Interviewer: The target is alpha-acetolactate decarboxylase from Ligilactobacillus: MVDTSRLFQHGTLALLVPGLFDGTMKVGELLKHGDTGIGTTDALGGEMIILDGVAYLVTSDGKVRTVAENETTPFSNAHFYHAKDKFRLQNCKMFDLEKKIASEYDYQNLFVGIKLTGDFKNVKTRSVKAQAKPYPSLMDVAKDQVVFTEDNSKGTIVGYYSPALFHGMTASGYHLHYLNSALSMGGHILEFEIEDVVVELQPFETVEQHFPIASSDFKQAEFDLKQVHAGITEAEK

The starting nanobody, numbered sequentially along its chain, is: QVQLVETGGGLVQPGGSLRLSCTASGFTVSSKAMTWYRQAPGKQRELVAVIQRRDNEANYTDSVRGRFTISRDNTKNMVYLQMNSLKPEDTAVYYCNVGSSSSWGQGTQVTVSS

A model of the two together, with the target as the first chain:
Amino acid sequence: MVDTSRLFQHGTLALLVPGLFDGTMKVGELLKHGDTGIGTTDALGGEMIILDGVAYLVTSDGKVRTVAENETTPFSNAHFYHAKDKFRLQNCKMFDLEKKIASEYDYQNLFVGIKLTGDFKNVKTRSVKAQAKPYPSLMDVAKDQVVFTEDNSKGTIVGYYSPALFHGMTASGYHLHYLNSALSMGGHILEFEIEDVVVELQPFETVEQHFPIASSDFKQAEFDLKQVHAGITEAEK
Amino acid sequence: QVQLVETGGGLVQPGGSLRLSCTASGFTVSSKAMTWYRQAPGKQRELVAVIQRRDNEANYTDSVRGRFTISRDNTKNMVYLQMNSLKPEDTAVYYCNVGSSSSWGQGTQVTVSS
Repeated sequence: MVDTSRLFQHGTLALLVPGLFDGTMKVGELLKHGDTGIGTTDALGGEMIILDGVAYLVTSDGKVRTVAENETTPFSNAHFYHAKDKFRLQNCKMFDLEKKIASEYDYQNLFVGIKLTGDFKNVKTRSVKAQAKPYPSLMDVAKDQVVFTEDNSKGTIVGYYSPALFHGMTASGYHLHYLNSALSMGGHILEFEIEDVVVELQPFETVEQHFPIASSDFKQAEFDLKQVHAGITEAEK
Repeated sequence: QVQLVETGGGLVQPGGSLRLSCTASGFTVSSKAMTWYRQAPGKQRELVAVIQRRDNEANYTDSVRGRFTISRDNTKNMVYLQMNSLKPEDTAVYYCNVGSSSSWGQGTQVTVSS
């Protein structure tokens, strides 16, 4: 029996900001902590989305592949899927969903898993290019991000709401990834408009934060906290 | 030990049909998401279809949607790929897989040629 009240996080987004992109955990090990999640792979290889125990990667050339268990991740979230709340939404934008959650659920101080399944009038995503050493900053990588758009798209959005109370450890707000049902388009959500979807919410009681303590780059890194917080905000737009 | 054995490939004319089989051992096919991939000569292995664990929900790439159907038989511990309206561009070695496994079988050759 799996614990569906726990959100697992390997690494932090803050570690990516100065360019710590080496994968420090095997995806096979990550998948022991959840069948659902989002993240990236070694050297920022793409935008990862985990659905039903299968890790998919959307690469910057717009292709979708699966991620093997022996590949690695510098930063990922995972959880075992169990929706606590479920409702249908039609004909609204991303902001309307956020507003509905804020007004109808007392989740503003909770970590919440979010899944949308169905039909979208449009979806706009991005992926970043895989990097080679020496690694640039995350903000420099974001300048070269590749944007994808699909109208009348059927698929699945997965991600998390992180409360402002814990900003610094996590990036507050929504962090969402997409994969279409044709397995041909996805990435980090920039915006979307809903045609007809089912929304599923899963509040967490426990956050398990896992750190790459074997990484000398992590242990020796010096962080400018103002720069880190600015970089988190810019990377998650 | 997880093992997957693909069978059912062969030579078929354009417009024809084949059914591929994947015999699984070391796990039950109902407990994992199952996938089919293909690899054409000189190309990277590419995802073709996925079937979810319990609800048999299936996803297909655009190149095969409407022509291919993934399914499973829990009593025989097998996964199938029914391929209809075959085209020369479907010529490839086909592999099944489980979850995010990095272990691959030998695959089964499908050749679509007149």

Designer: Every structure and change in binding here is a computational prediction, not a measurement.

Interviewer: If we introduce tyrosine in place of the binder's Arg53, should we expect an improvement?

Designer: No, expect no meaningful change. In CDR2, Arg53 forms salt bridges with the target's Asp35 and Asp52. Tyrosine instead hydrogen-bonds to Asp35 and rests against Asp52, keeping the backbone hydrogen bond there. That may offset the lost charge. Arg53 stays.

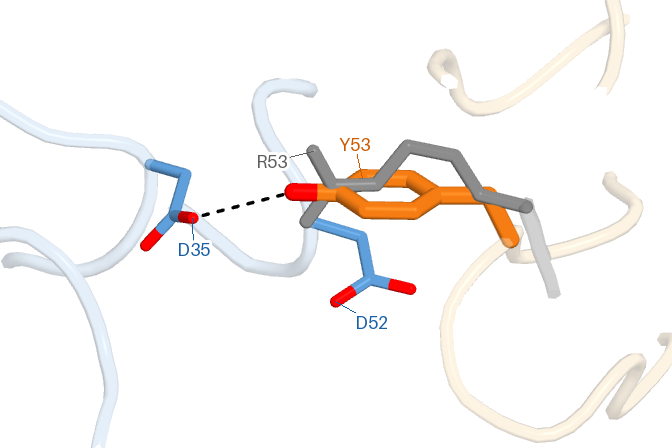
Tyrosine in place of Arg53, with the old side chain gray, the new one orange, and target residues Asp35 and Asp52 blue. The close-ups each come from a single predicted structure, whose polar contacts are dashed; the text counts only contacts that most of the models share.

Interviewer: Would threonine in place of Asn59 give me a better binder?

Designer: No, a far worse one is predicted. This CDR2 asparagine hydrogen-bonds to the backbone of target Ser181 and lies against Ser181 and Leu183. With threonine, the nanobody has no reliable placement. Its shorter, branched side chain may be unable to reach that backbone.

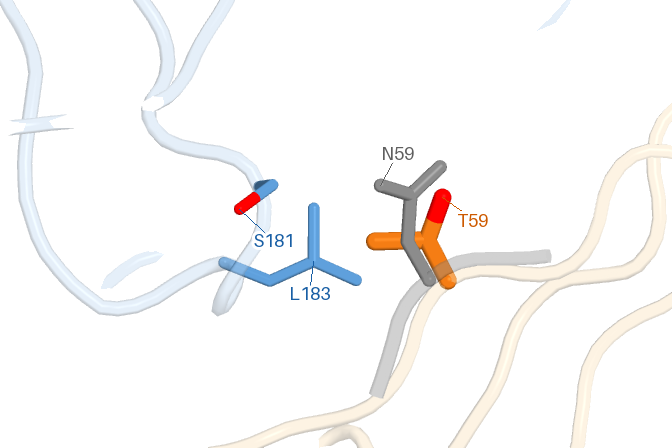
Threonine in place of Asn59, beside target Ser181 and Leu183.

Interviewer: Is tyrosine in place of the binder's Ser100 harmful or helpful?

Designer: Very harmful, by prediction. In CDR3, Ser100 hydrogen-bonds to the backbone of target Ala55 and Val67, while its own backbone pairs with that of Glu69. Tyrosine leaves the binding geometry uncertain, perhaps because its ring cannot fit so near the target's main chain.

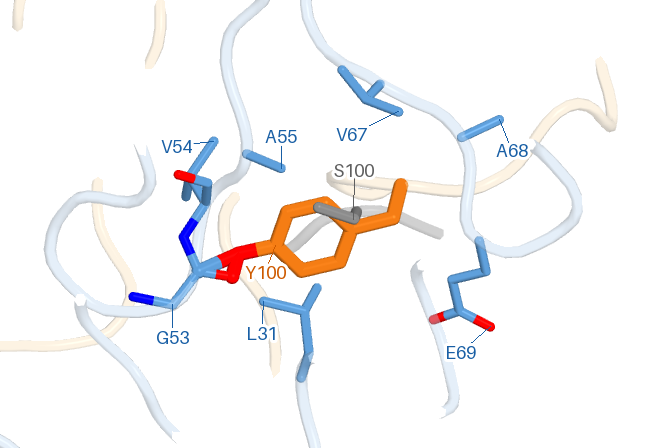
Tyrosine in place of Ser100, near target Ala55, Val67 and Glu69.

Interviewer: Do valine in place of the binder's Arg53 and lysine in place of Ser102 impair binding?

Designer: Yes, predicted binding is severely impaired, with no convincing complex. Valine cannot reproduce arginine's salt bridges to the target's aspartates, whereas Ser102 in CDR3 only grazes target Glu69. That makes valine the likelier cause, but the mutations come together.

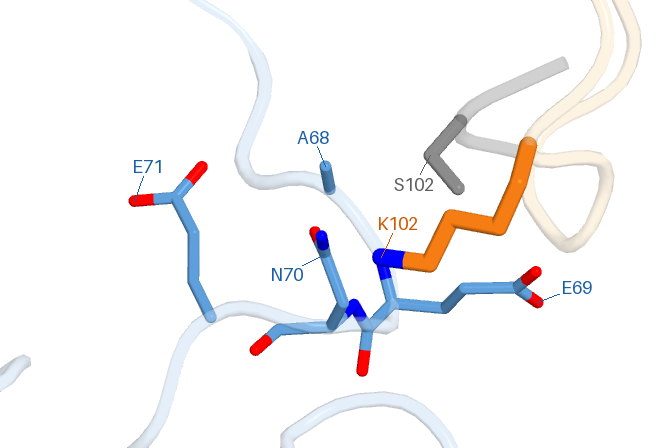
Lysine in place of Ser102, overlaid on the earlier design's pose near target Ala68, Glu69 and Asn70.

Interviewer: Does serine in place of the binder's Gly99 leave affinity intact?

Designer: No, predicted affinity drops sharply. This CDR3 glycine just brushes target Gly53 and Val54, and the serine design cannot be placed reliably. The loop may need glycine's small size or its unusual backbone freedom.

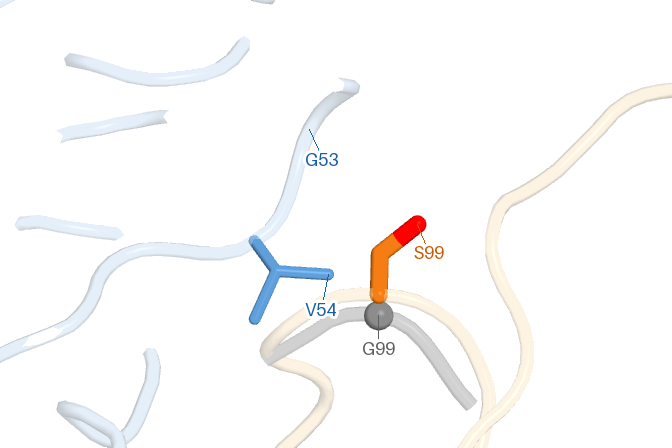
Serine in place of Gly99, beside target Gly53 and Val54.

Interviewer: With arginine in place of Ser101, should we expect the binder to improve?

Designer: Yes, improvement is expected, and this becomes the working design. Either residue at this CDR3 position makes only slight contact with target Glu69, but the binder's Ser102 now settles against that glutamate. Positive charge near an acid may help, although no salt bridge appears.

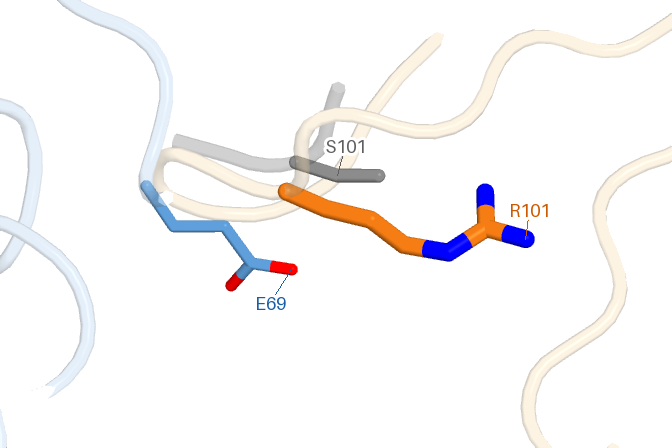
Arginine in place of Ser101, near target Glu69.

Interviewer: Would valine in place of Ala33, plus arginine in place of Ser100, give me a better binder than I have now?

Designer: No, the prediction is much worse, with no dependable binding geometry. Ala33 in CDR1 rests on target Asp52, and the binder's Ser100 bonds to the target backbone. Both replacements are larger, so either could crowd the interface.

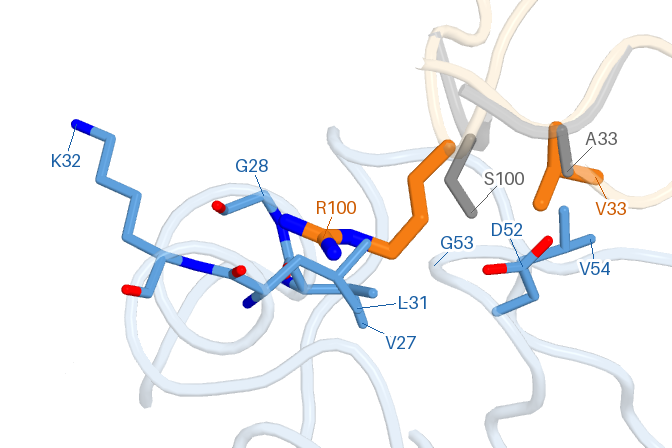
Arginine in place of Ser100 and valine in place of Ala33, overlaid on the earlier pose near target Leu31, Asp52 and Val54.

Interviewer: Are arginine in place of the binder's Gln52 and asparagine in place of Ser100 harmful or helpful?

Designer: Helpful, the model predicts, and both join the working design. In CDR2, Arg52 lies against target Asp52, which glutamine only skims in the preceding working design. Asn100 keeps serine's hydrogen bonds and adds packing against target Leu31, Val54, Ala55 and Val67. The binder's Ala33 and Ser102 lose their close contacts. Charge complementarity and a fuller fit are both plausible, so neither mutation gets sole credit.

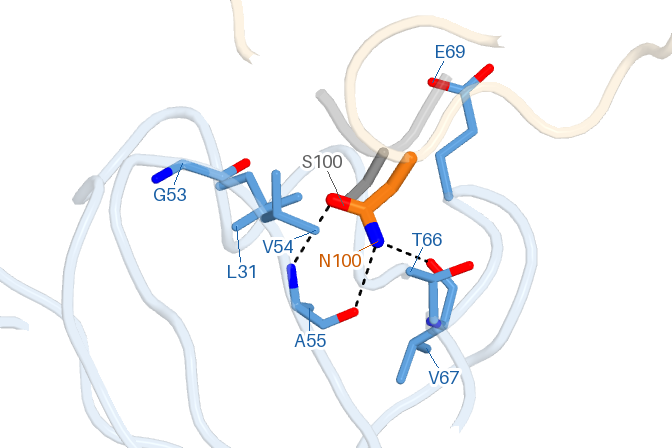
Asparagine in place of Ser100, among target Leu31, Val54, Ala55, Val67 and Glu69.

Interviewer: Do threonine in place of the binder's Asn59 and methionine in place of Asn100 impair binding?

Designer: Yes, modelled binding suffers greatly, and no trustworthy placement emerges. Methionine lacks the amide that can donate hydrogen bonds to the target backbone. However, Thr59 is already very damaging alone, so methionine's share is unknown.

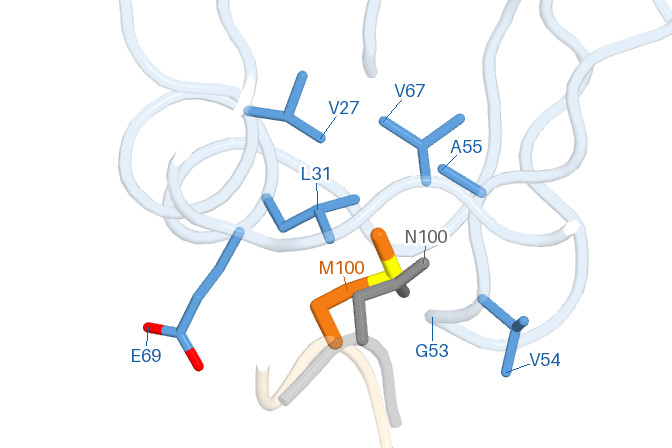
Methionine in place of Asn100, near target Leu31, Ala55 and Val67.

Interviewer: Is affinity intact with phenylalanine in place of the binder's Gly99 and tyrosine in place of Arg101?

Designer: No, computed affinity falls steeply and the complex becomes uncertain. The old residues only graze target Val54 and Glu69, respectively, so lost contacts explain little. The result fits a need for glycine at 99, though removing arginine could contribute.

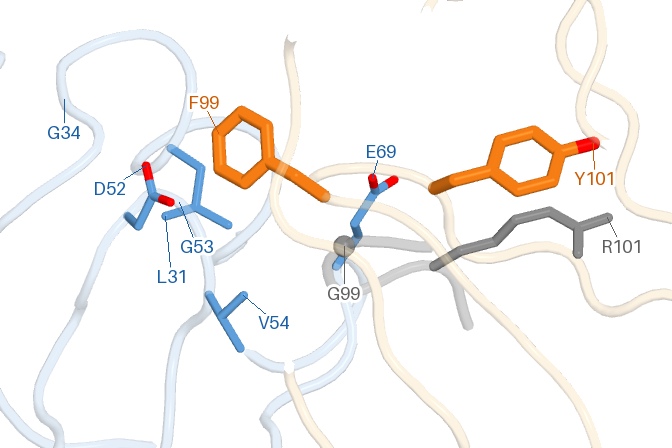
Phenylalanine in place of Gly99 and tyrosine in place of Arg101, near target Gly53, Val54 and Glu69.

Interviewer: If we introduce glycine in place of Ala33 and asparagine in place of Ser102, should the binder improve?

Designer: No, expect a decline. Asn102 turns serine's faint contacts into packing against target Ala68 and a hydrogen bond to Asn70, and the binder's Val50 meets target Leu183. But Gly33 loses alanine's light touch on target Asp52, and the binder's Leu47 leaves target Thr66. These contacts don't clearly explain the decline; glycine may loosen CDR1.

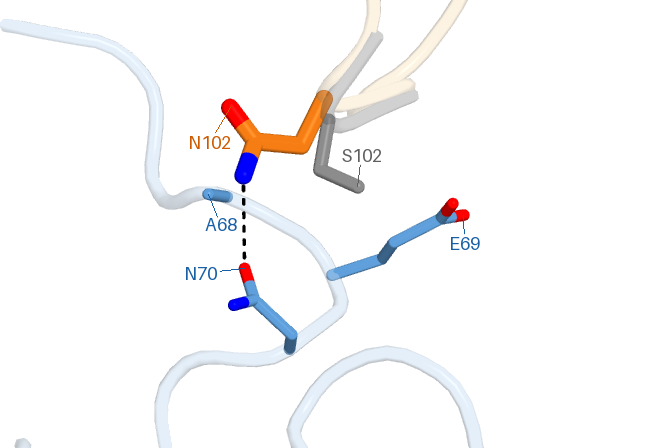
Asparagine in place of Ser102, beside target Ala68, Glu69 and Asn70.

Interviewer: Would leucine in place of Arg53, with glycine in place of Ser102, make a better binder?

Designer: No, a much worse one is expected, without a credible bound position. Leucine offers the target's Asp35 and Asp52 neither charge nor a side-chain hydrogen bond. Glycine removes a lightly contacting side chain and may make CDR3 floppier. Either could matter.

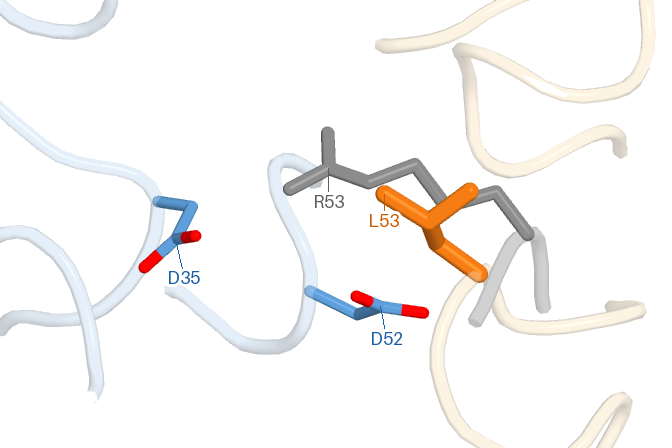
Leucine in place of Arg53, beside target Asp35 and Asp52.

Interviewer: Are arginine in place of the binder's Gly99 and lysine in place of Arg101 harmful or helpful?

Designer: Strongly harmful in the prediction. Where glycine brushes target Val54, Arg99 only skims Leu31, Gly53 and Glu69. Lys101, like arginine, hardly meets Glu69, and the binder's Leu47 loses its packing against target Arg65. Losing glycine is again the suspect, though it isn't isolated here.

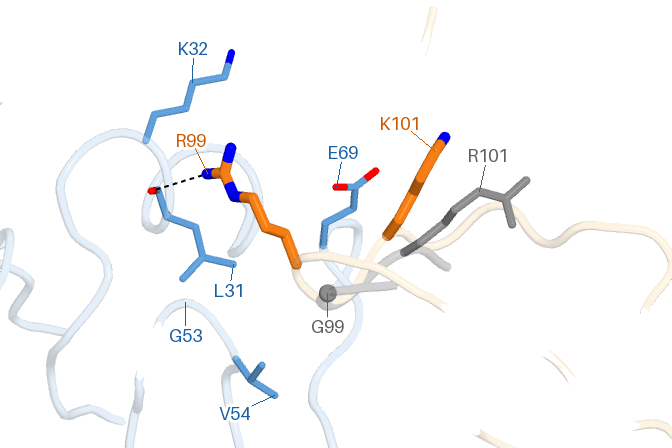
Arginine in place of Gly99 and lysine in place of Arg101, near target Leu31, Gly53 and Glu69.

Interviewer: Does threonine in place of the binder's Ser102 impair binding?

Designer: No, it improves predicted binding and enters the working design. Threonine fits against target Ala68, Glu69 and Asn70, which serine scarcely reaches. Its extra methyl group probably fills the gap. Elsewhere, the binder's Arg52 gains packing and a hydrogen bond with target Tyr56, and its Arg53 settles against target Asp52.

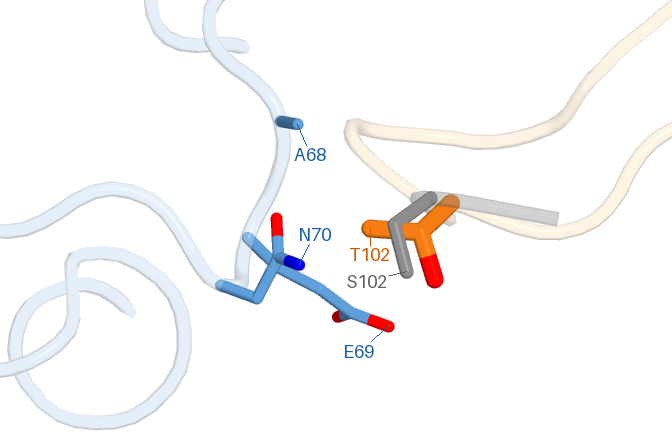
Threonine in place of Ser102, beside target Ala68, Glu69 and Asn70.

Interviewer: Does histidine in place of the binder's Arg52 leave affinity intact?

Designer: No, predicted affinity drops a long way. Histidine still contacts target Asp52 but loses arginine's hydrogen bonds to Tyr56 and the Leu51 backbone, probably for lack of reach. The binder's Val50 picks up packing against target Tyr56, while its Leu47 loses target Val64 and Arg65. Arg52 stays.

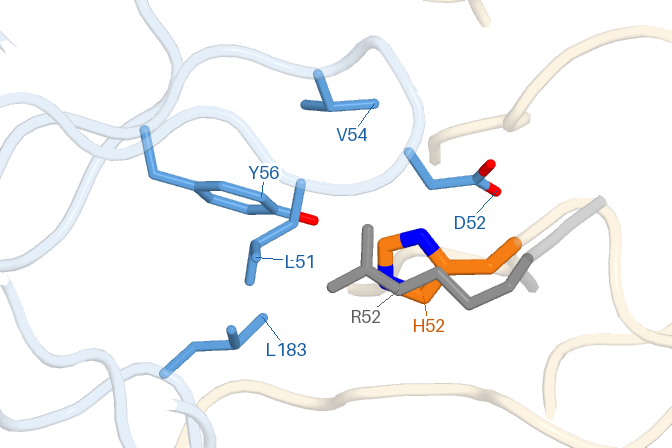
Histidine in place of Arg52, near target Leu51, Asp52 and Tyr56.

Interviewer: Which design is best overall?

Designer: The one carrying Arg52, Asn100, Arg101 and Thr102, which has a confidently modelled interface and is predicted to bind far better than the start: QVQLVETGGGLVQPGGSLRLSCTASGFTVSSKAMTWYRQAPGKQRELVAVIRRRDNEANYTDSVRGRFTISRDNTKNMVYLQMNSLKPEDTAVYYCNVGNRTSWGQGTQVTVSS

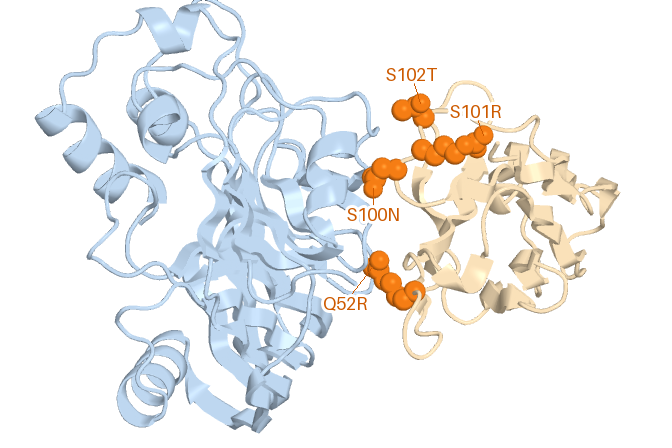
The final complex, with the target pale blue, the binder pale orange and the mutated side chains as orange spheres.

Interviewer: What does this target want from a binder?

Designer: In CDR2, the predictions favor long hydrogen-bond donors facing the target's Asp35, Asp52 and Tyr56: arginine at 52, and arginine or tyrosine at 53. They favor asparagine at 59 and 100, where a compact amide can bond to the target backbone. CDR3 also does best with glycine at 99, arginine at 101, and threonine at 102 against target Ala68 through Asn70.

The framework contributes too, although no mutation probes it. Its Tyr37 hydrogen-bonds to target Thr66, and its Leu47 nestles among target Tyr56, Val64, Arg65 and Leu183.

The predictions argue against replacing the binder's Gly99, shortening its side chains at 52 or 59, or putting bulky residues at 100. Purely hydrophobic residues at 53 and changes to Ala33 also look unfavorable, though that evidence comes only from paired mutations.